# Minibinder design against an actinomycete M20/M25/M40 family metallo-hydrolase

A glycine sits in the strand at the heart of this site on an M20/M25/M40 family metallo-hydrolase from Actinomycetes, offering a partner little but backbone. All structures and outcomes here are computational predictions, with no experimental check.

Target sequence (possibly one domain of the protein): MNDPWDPVALLAEIAPIGVDTERGGWSRHAFDEHDDALRAWFVERASALGLEVEADRNGNVWAHWGRGPGTIAVGSHLDSVPGGGALDGPLGVVSALTAVARLKAEGAKPAAPIAVAVFAEEEGSRFGVACLGSKLMAGQIEPARAAALSGADGVCLADAARAHGIDPARFGRD

Starting binder, 71 residues: GFSVYGRDADYPFESGDADVYIFNLDGPEPVEVSYDESLVTTEEQEKKVIKEFAEKVLEVLKEELKKLAEQ

Folding the sequences together gives this model.
């Protein structure tokens, strides 16, 4: 009945994850249980489109339609500020998935490989530095400095990353 | 409305307003697409913005792919 790649439908699938009943809105913080559920959702939906999904050394998630030089990336994030809105980040991610689904349904042969990216810790709500995953990828923050960033609970990025199978010794330009 | 803009040499950069980034991994600065939050005051307007933003992202992605094909 419904188009599974309709962006309203995709956003509805993740709406229950990270609801903040105290503030209203959503609280979805890097490497918390809500972020884990959202990343798993992304992996499942991207894989259903036939994309090859991987995490990079800095914890960003990539879904590839082909590989090679000249890759066009479409990226956003799934983390939020405390009590954030439904659209900031997730709208970009679902729109990217919808766009890939539309191109594939049209039989498109893109001139370059396409990748959909979910950047880690875009809001900086847990570790205090906005765009942390993309900054690490681009070499815009020293890896050791990033690894030592601590949230209000005293957990540093290095420890949160290890708990999620990401080796902080490998942080850096990718 | 929707805003489409590319990053340039101006600082400070206002990338925090972008809802999606479209860029060549080996190429120039990203193209950023954003929606106007003032357009979302009801559930009906929210659904409209969601659908229209997704259409805009596809349009921009096609334009970036077309630019590469014209190299």
């Amino acid at each position: 009945m419904n188009d599974p790649w309709d962006p309203v439908a995709l956003l509805a699938e993740i709406a229950p994850i990270g609801v903040d009943t105290e503030r209203g809105g959503w609280s979805r913080h890097a490497f918390d249980e809500h972020d884990d559920a959202l990343r798993a959702w992304f992996v499942e939906r991207a894989s259903a489109l036939g994309l090859e999904v991987e995490a990079d050394r800095n914890g960003n998630v990539w879904a590839h339609w082909g590989r090679g030089p000249g890759t066009i990336a479409v990226g956003s994030h799934l983390d939020s500020v405390p009590g954030g809105g439904a659209l900031d980040g997730p709208l970009g991610v679902v729109s990217a998935l919808t766009a890939v689904a539309r191109l594939k349904a049209e039989g498109a042969k893109p001139a370059a490989p396409i990748a959909v990216a979910v950047f880690a810790e875009e809001e900086g709500s847990r570790f205090g530095v906005a765009c942390l995953g993309s900054k690490l990828m681009a070499g815009q923050i020293e890896p050791a400095r990033a690894a030592a960033l601590s949230g209000a609970d005293g957990v540093c990025l290095a420890d949160a990353a290890r708990a999620h199978g990401i080796d902080p010794a490998r942080f850096g330009r990718d | 409305g929707f805003s489409v803009y590319g990053r340039d040499a101006d600082y400070p950069f206002e990338s925090g307003d972008a809802d999606v980034y479209i860029f060549n991994l080996d190429g120039p600065e990203p193209v950023e697409v954003s929606y106007d939050e003032s357009l979302v005051t009801t559930e009906e307007q929210e659904k409209k913005v969601i659908k229209e933003f997704a259409e805009k992202v596809l349009e921009v992605l096609k334009e970036e792919l077309k630019k590469l094909a014209e190299q």

That glycine is G75. The binder's third strand pairs with this stretch through backbone hydrogen bonds from Y21 to target G75 and from F23 to target A73. Its helix lies across target helix residues including P7, V8, L91, S95 and L103. Each mutant is made from and compared with the current lead, initially the starting design. Substitutions always refer to the binder.

(1) D19G, F23Y and A54S together leave predicted stability about the same. G19 gives up a backbone hydrogen bond to target S76, but also removes a negative charge near target D88, so the effects may cancel. Y23 stays paired with target A73 while losing the packing against A73 and F119. In the helix, S54 touches target P7 and S95 just as alanine does. The current lead stays.

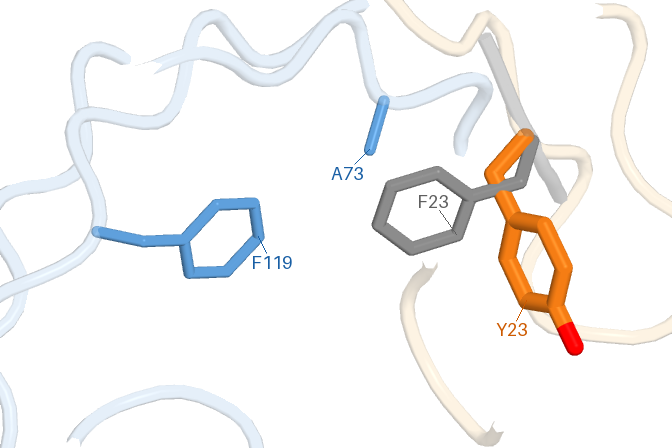
F23Y near target A73 and F119, with the old side chain gray, the new one orange and target residues blue. Only one of the repeated predictions is pictured each time, with dashes for its possible hydrogen bonds; only those that persist from model to model count as bonds in the text.

(2) L25V, D26A and K51H make little difference to predicted stability, although the pose shifts. In the loop after the third strand, V25 keeps its backbone bond to target T71 but loses side-chain contact with W62, T71 and A73. A26 drops the hydrogen bond to target G70. On the helix, H51 replaces a salt bridge to target D6 with a hydrogen bond and touches P7 as well as V8. None is kept.

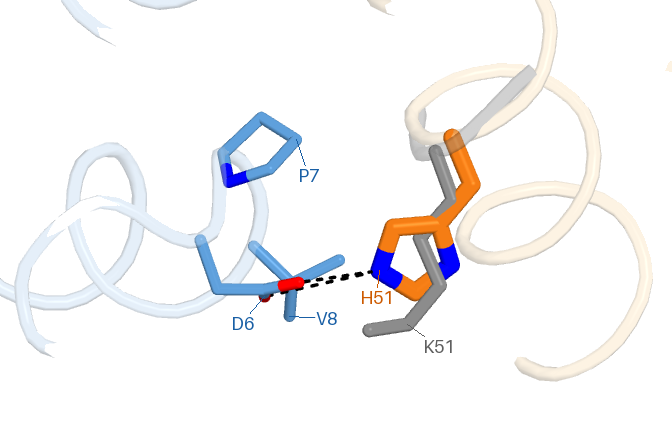
K51H beside target D6, P7 and V8.

(3) S3V with Y21I is predicted to stabilize the complex. S3, in the first strand, has no steady contact, whereas V3 makes a backbone hydrogen bond to target S134 and rests against S134, K135 and Q140. I21 keeps the pairing with target G75 and adds packing there. The binder's N-terminus also engages, G1 bonding to target E122 and F2 meeting S76 and H77. Both new residues are β-branched and favor strands, which may help, though their effects cannot be separated. This mutant becomes the current lead.

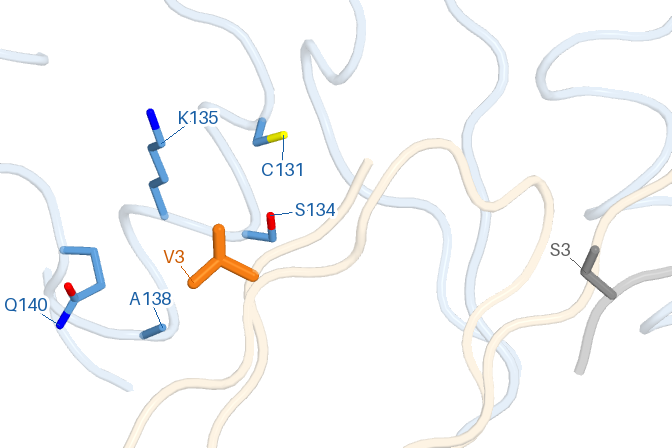
S3V among target C131, S134, K135, A138 and Q140, with the old binder laid onto the new pose.

(4) Combining G1M and L58Y is predicted to destabilize the complex. M1 keeps the backbone bond to target E122 and reaches C131. Y58, in the helix, retains leucine's contacts with target A99, R102 and L103 and adds a hydrogen bond to E106. Binder Y5 loses its bond to the backbone of target M137, but the local gains do not explain the decline. Both substitutions are dropped.

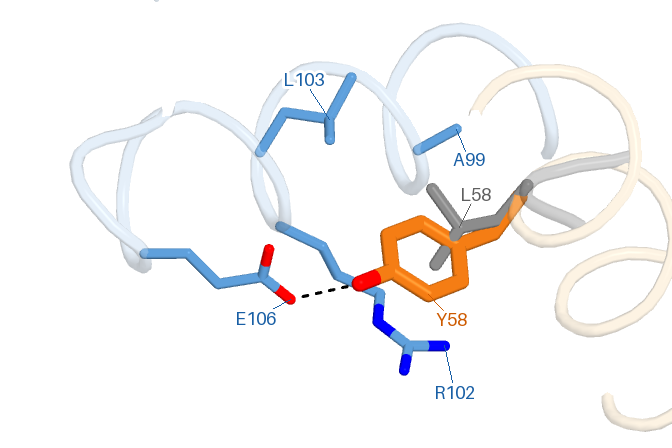
L58Y against target A99, R102, L103 and E106.

(5) I21H and A54I are predicted to destabilize the complex strongly. H21 still pairs with target G75 but no longer packs against it. I54 extends beyond target P7 and S95 to T98 and A99, and binder V3 and K51 lose contacts. A bulky branched residue may crowd the helix interface, although the histidine could also be responsible. The current lead stands.

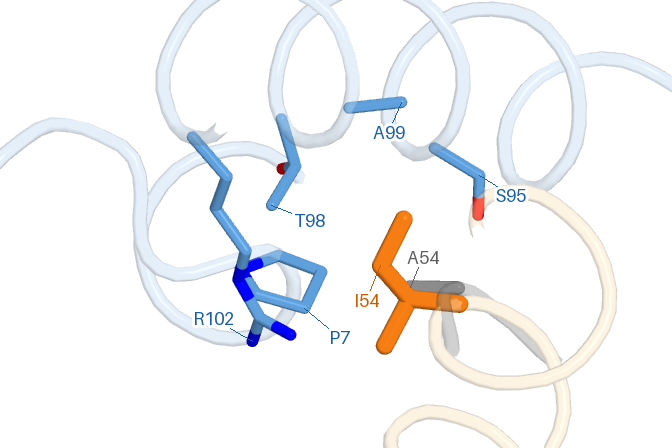
A54I facing target P7, S95, T98, A99 and R102.

(6) The pair R7Y and L61F is predicted to destabilize the complex. Neither residue at loop position 7 makes steady contact. F61, in the helix, touches target I114 in addition to leucine's partners I72, V74 and L103, while binder V3 loses packing against target S134. The ring may be too large for this hydrophobic pocket, but it is not tested alone. Neither substitution is kept.

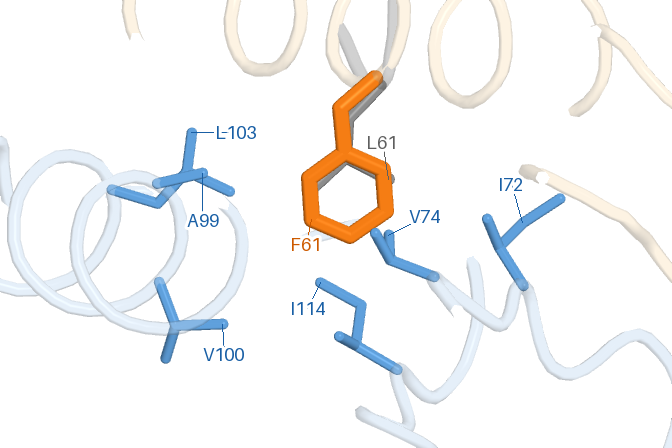
L61F among target I72, V74, A99, V100, L103 and I114.

(7) With Y5D and E46Q, predicted stability is essentially unchanged. Y5, in the first strand, hydrogen-bonds to the backbone of target M137 and D174 and lies against A138 and R173. D5 trades all this for a salt bridge to R173, which may compensate. On the helix, Q46 settles against target L87, which glutamate only grazes. The current lead is retained.

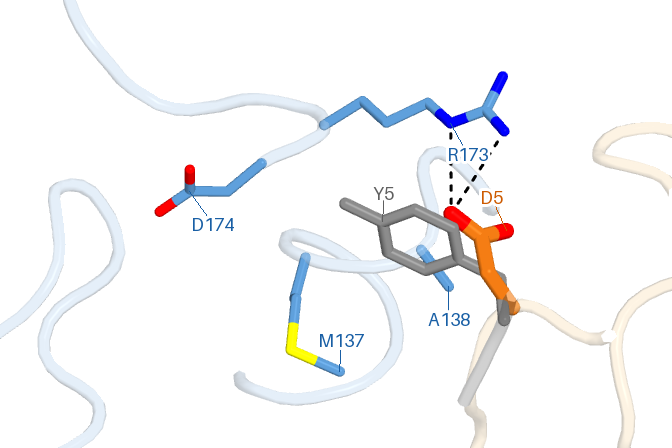
Y5D near target M137, A138, R173 and D174.

(8) V3F, N24A and D26F are about neutral for predicted stability. F3 preserves valine's backbone bond and packing and adds target C131, suggesting room for a larger hydrophobic residue. At the end of the third strand, A24 keeps target I72 but loses G70. F26 finds no steady partner, and the aspartate it replaces hardly reaches the target. These are not carried forward.

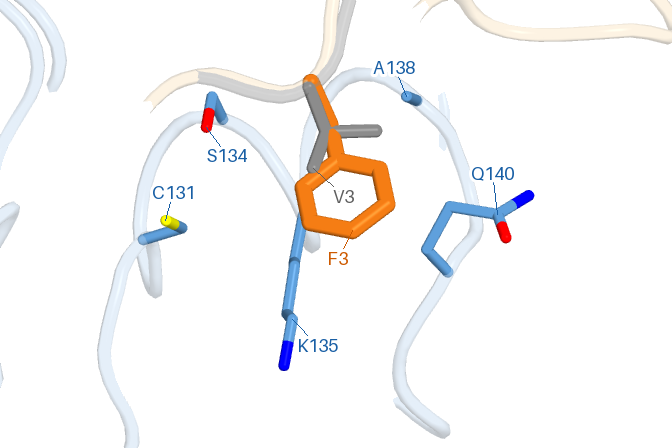
V3F among target C131, S134, K135, A138 and Q140.

(9) Together, V3S, V20A and I21W are predicted to destabilize the complex. Restoring serine removes the hold on target S134 and K135, and A20 only brushes target G92, where valine packs. W21 stays paired with target G75 but leans on S76 instead. Binder G1 and F2 lose the contacts gained in mutant 3, suggesting that N-terminal docking depends on position 3, position 21 or both. The mutant is set aside.

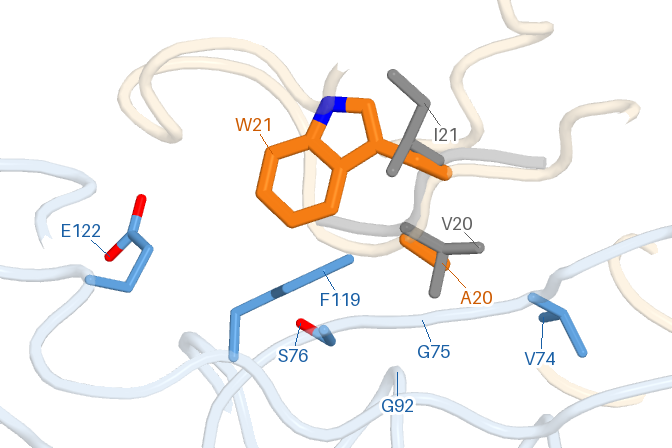
I21W and V20A near target V74, G75, S76, G92, F119 and E122.

(10) Predicted stability holds roughly level with Y5N, R7F and L68A. N5 retains only the contact with target A138, and F7, like arginine, has no steady partner. Near the helix end, A68 lets go of target I72, while binder E64 picks it up. As in mutant 7, the tyrosine at position 5 looks replaceable. The current lead stays.

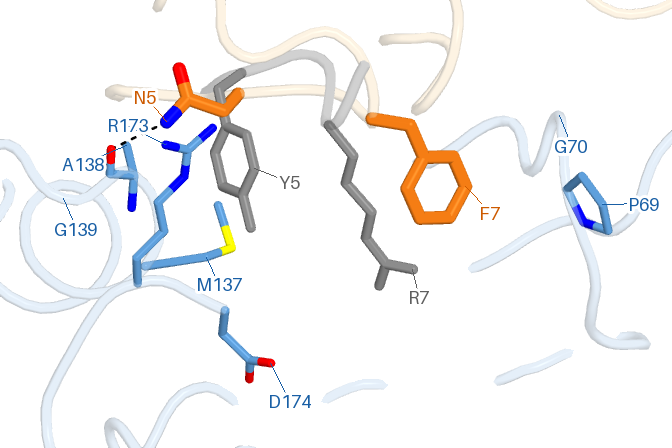
Y5N and R7F with target P69, G70, M137, A138, G139, R173 and D174.

(11) R7K, A9G and A18P are predicted to stabilize the complex. All lie in loops and make no steady target contact before or after. Elsewhere, binder V4 gains target F119, V3 loses packing against target S134, V40 loses target L87, and D17 approaches the like charge of target E122. These shifts do not clearly explain the gain. Glycine may ease a turn and proline may stiffen the approach to the third strand. This mutant becomes the current lead.

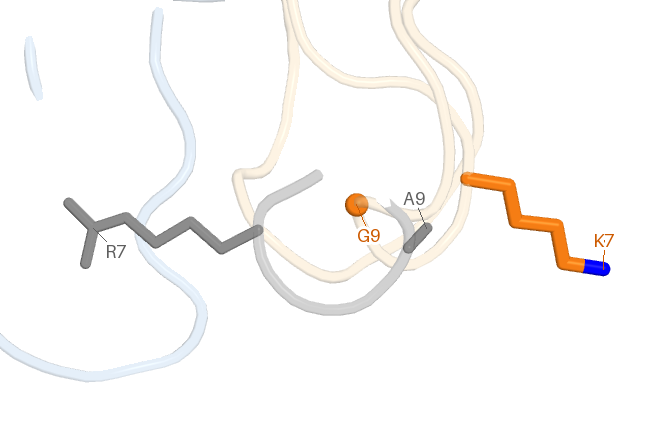
R7K and A9G, with the old binder laid onto the new pose and no target residue close enough to draw.

(12) F2L with A54D is predicted to destabilize the complex sharply. F2, in the N-terminal loop, lies against target S76, H77, F119 and E122, but leucine keeps only S76 and E122, and binder G1 loses its bond to E122. D54 hydrogen-bonds to target T98 but leaves S95, and placing a charge between helices is probably costly. Neither is adopted.

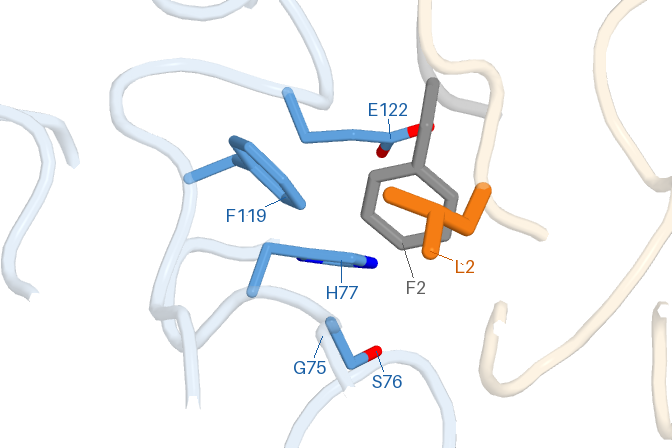
F2L beside target G75, S76, H77, F119 and E122, with the old binder laid onto the new pose.

(13) A large destabilization of the complex is predicted for F2L with F23Y. L2 now touches only target E122. Y23 keeps its backbone pairing but loses phenylalanine's packing against target W62, A73, F119 and M137. F23Y is tolerated in mutant 1, which points toward F2L, although the background differs and the hydroxyl may suit this one less. The current lead stands.

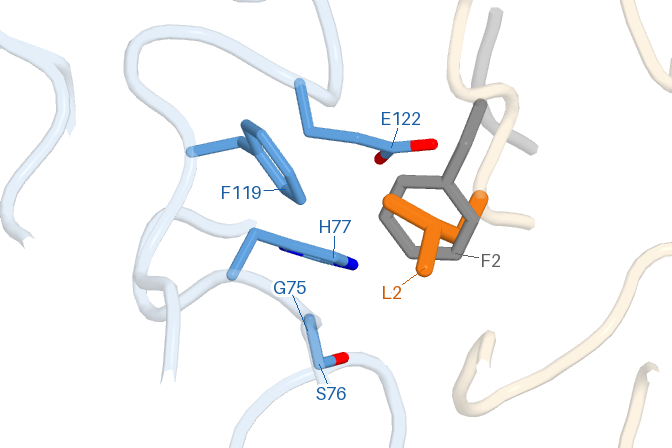
F2L near target G75, S76, H77, F119 and E122, with the old binder overlaid on the new pose.

(14) F2L and N24D are predicted to destabilize the complex greatly. L2 keeps target S76, H77 and E122 but misses F119. N24 hydrogen-bonds to the backbone of target G70 and T71, whereas D24 makes only glancing contact, perhaps because its side chain cannot donate a hydrogen bond. Binder V4 also loses target M137. The mutant is discarded.

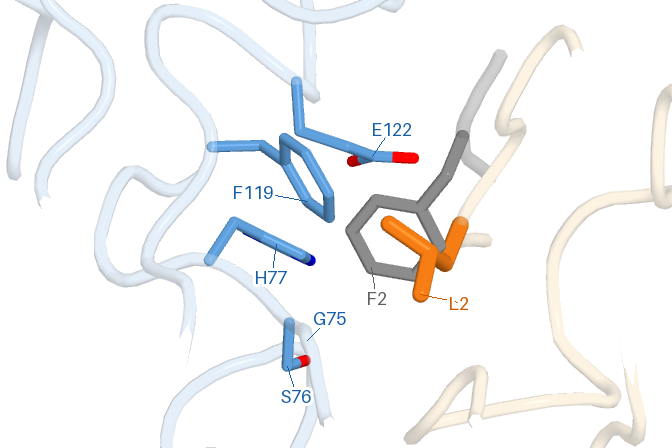
F2L with target G75, S76, H77, F119 and E122, the old binder superposed on the new pose.

(15) Pairing F2L with V20L is predicted to destabilize the complex severely. Here L2 holds target F119 and E122 but loses S76 and H77. L20 keeps target G92 and adds V74. Leucine at position 2 covers only part of the ring's footprint in each of its mutants, making it the likely common cause, though it is never isolated. Neither substitution is kept.

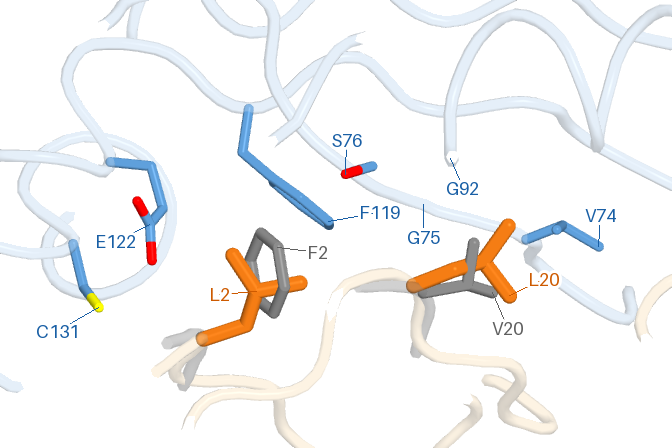
F2L and V20L among target V74, G75, S76, G92, F119, E122 and C131.

(16) D19Y, I21K and E55D are predicted to destabilize the complex strongly. Y19 keeps the backbone bond to target S76 and removes the like charge near D88. K21, however, loses packing against target G75, and the shorter D55 on the helix gives up the salt bridge to target R102. Binder F2 and V4 also lose contacts, so a lysine here may unsettle the N-terminal region. The current lead remains.

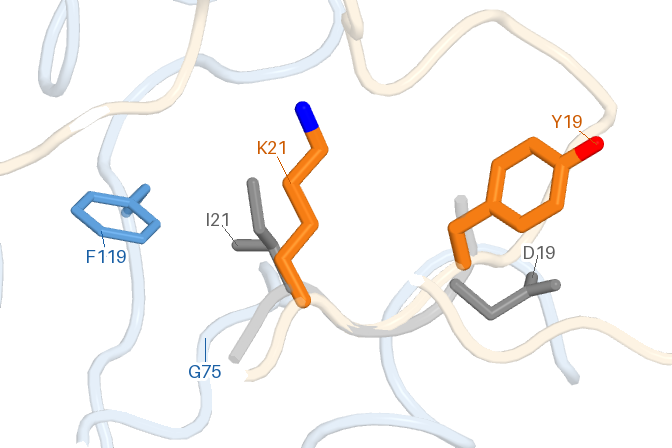
D19Y and I21K near target G75 and F119.

The best design overall is mutant 11, carrying S3V, R7K, A9G, A18P and Y21I. Its complex is predicted to be far more stable than the starting one, with a confidently modelled interface.

Final binder: GFVVYGKDGDYPFESGDPDVIIFNLDGPEPVEVSYDESLVTTEEQEKKVIKEFAEKVLEVLKEELKKLAEQ

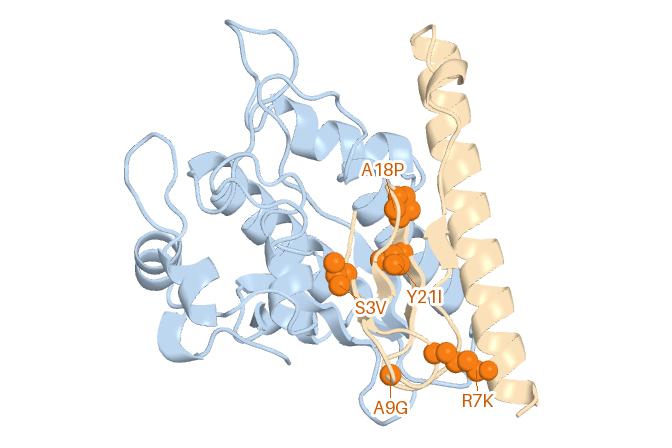
The final complex, with the target pale blue, the binder pale orange and side chains that differ from the start as orange spheres.

The predictions favor a binder that pairs a strand with target A73 and G75 and covers the neighboring surface with hydrophobic side chains. Because every mutant combines substitutions, individual preferences are inferences. Isoleucine is favored at binder position 21, where mutants with histidine, tryptophan or lysine all fare worse. V20 and F23 flank it, and N24 bonds to the target backbone. At the N-terminus, the predictions favor phenylalanine over leucine at position 2, against target H77 and F119, and valine or phenylalanine at position 3, against target K135 and Q140.

On the binder helix, the favored pattern is alanine or serine at 54, leucine at 58 and 61, and glutamate at 55 to reach target R102. Bulk or charge at 54 and aromatic rings at 58 or 61 appear only in mutants predicted to be less stable, even when they add contacts. Binder positions 5, 26 and 68 look tolerant, while the loop combination K7, G9 and P18 is favored without steadily touching the target.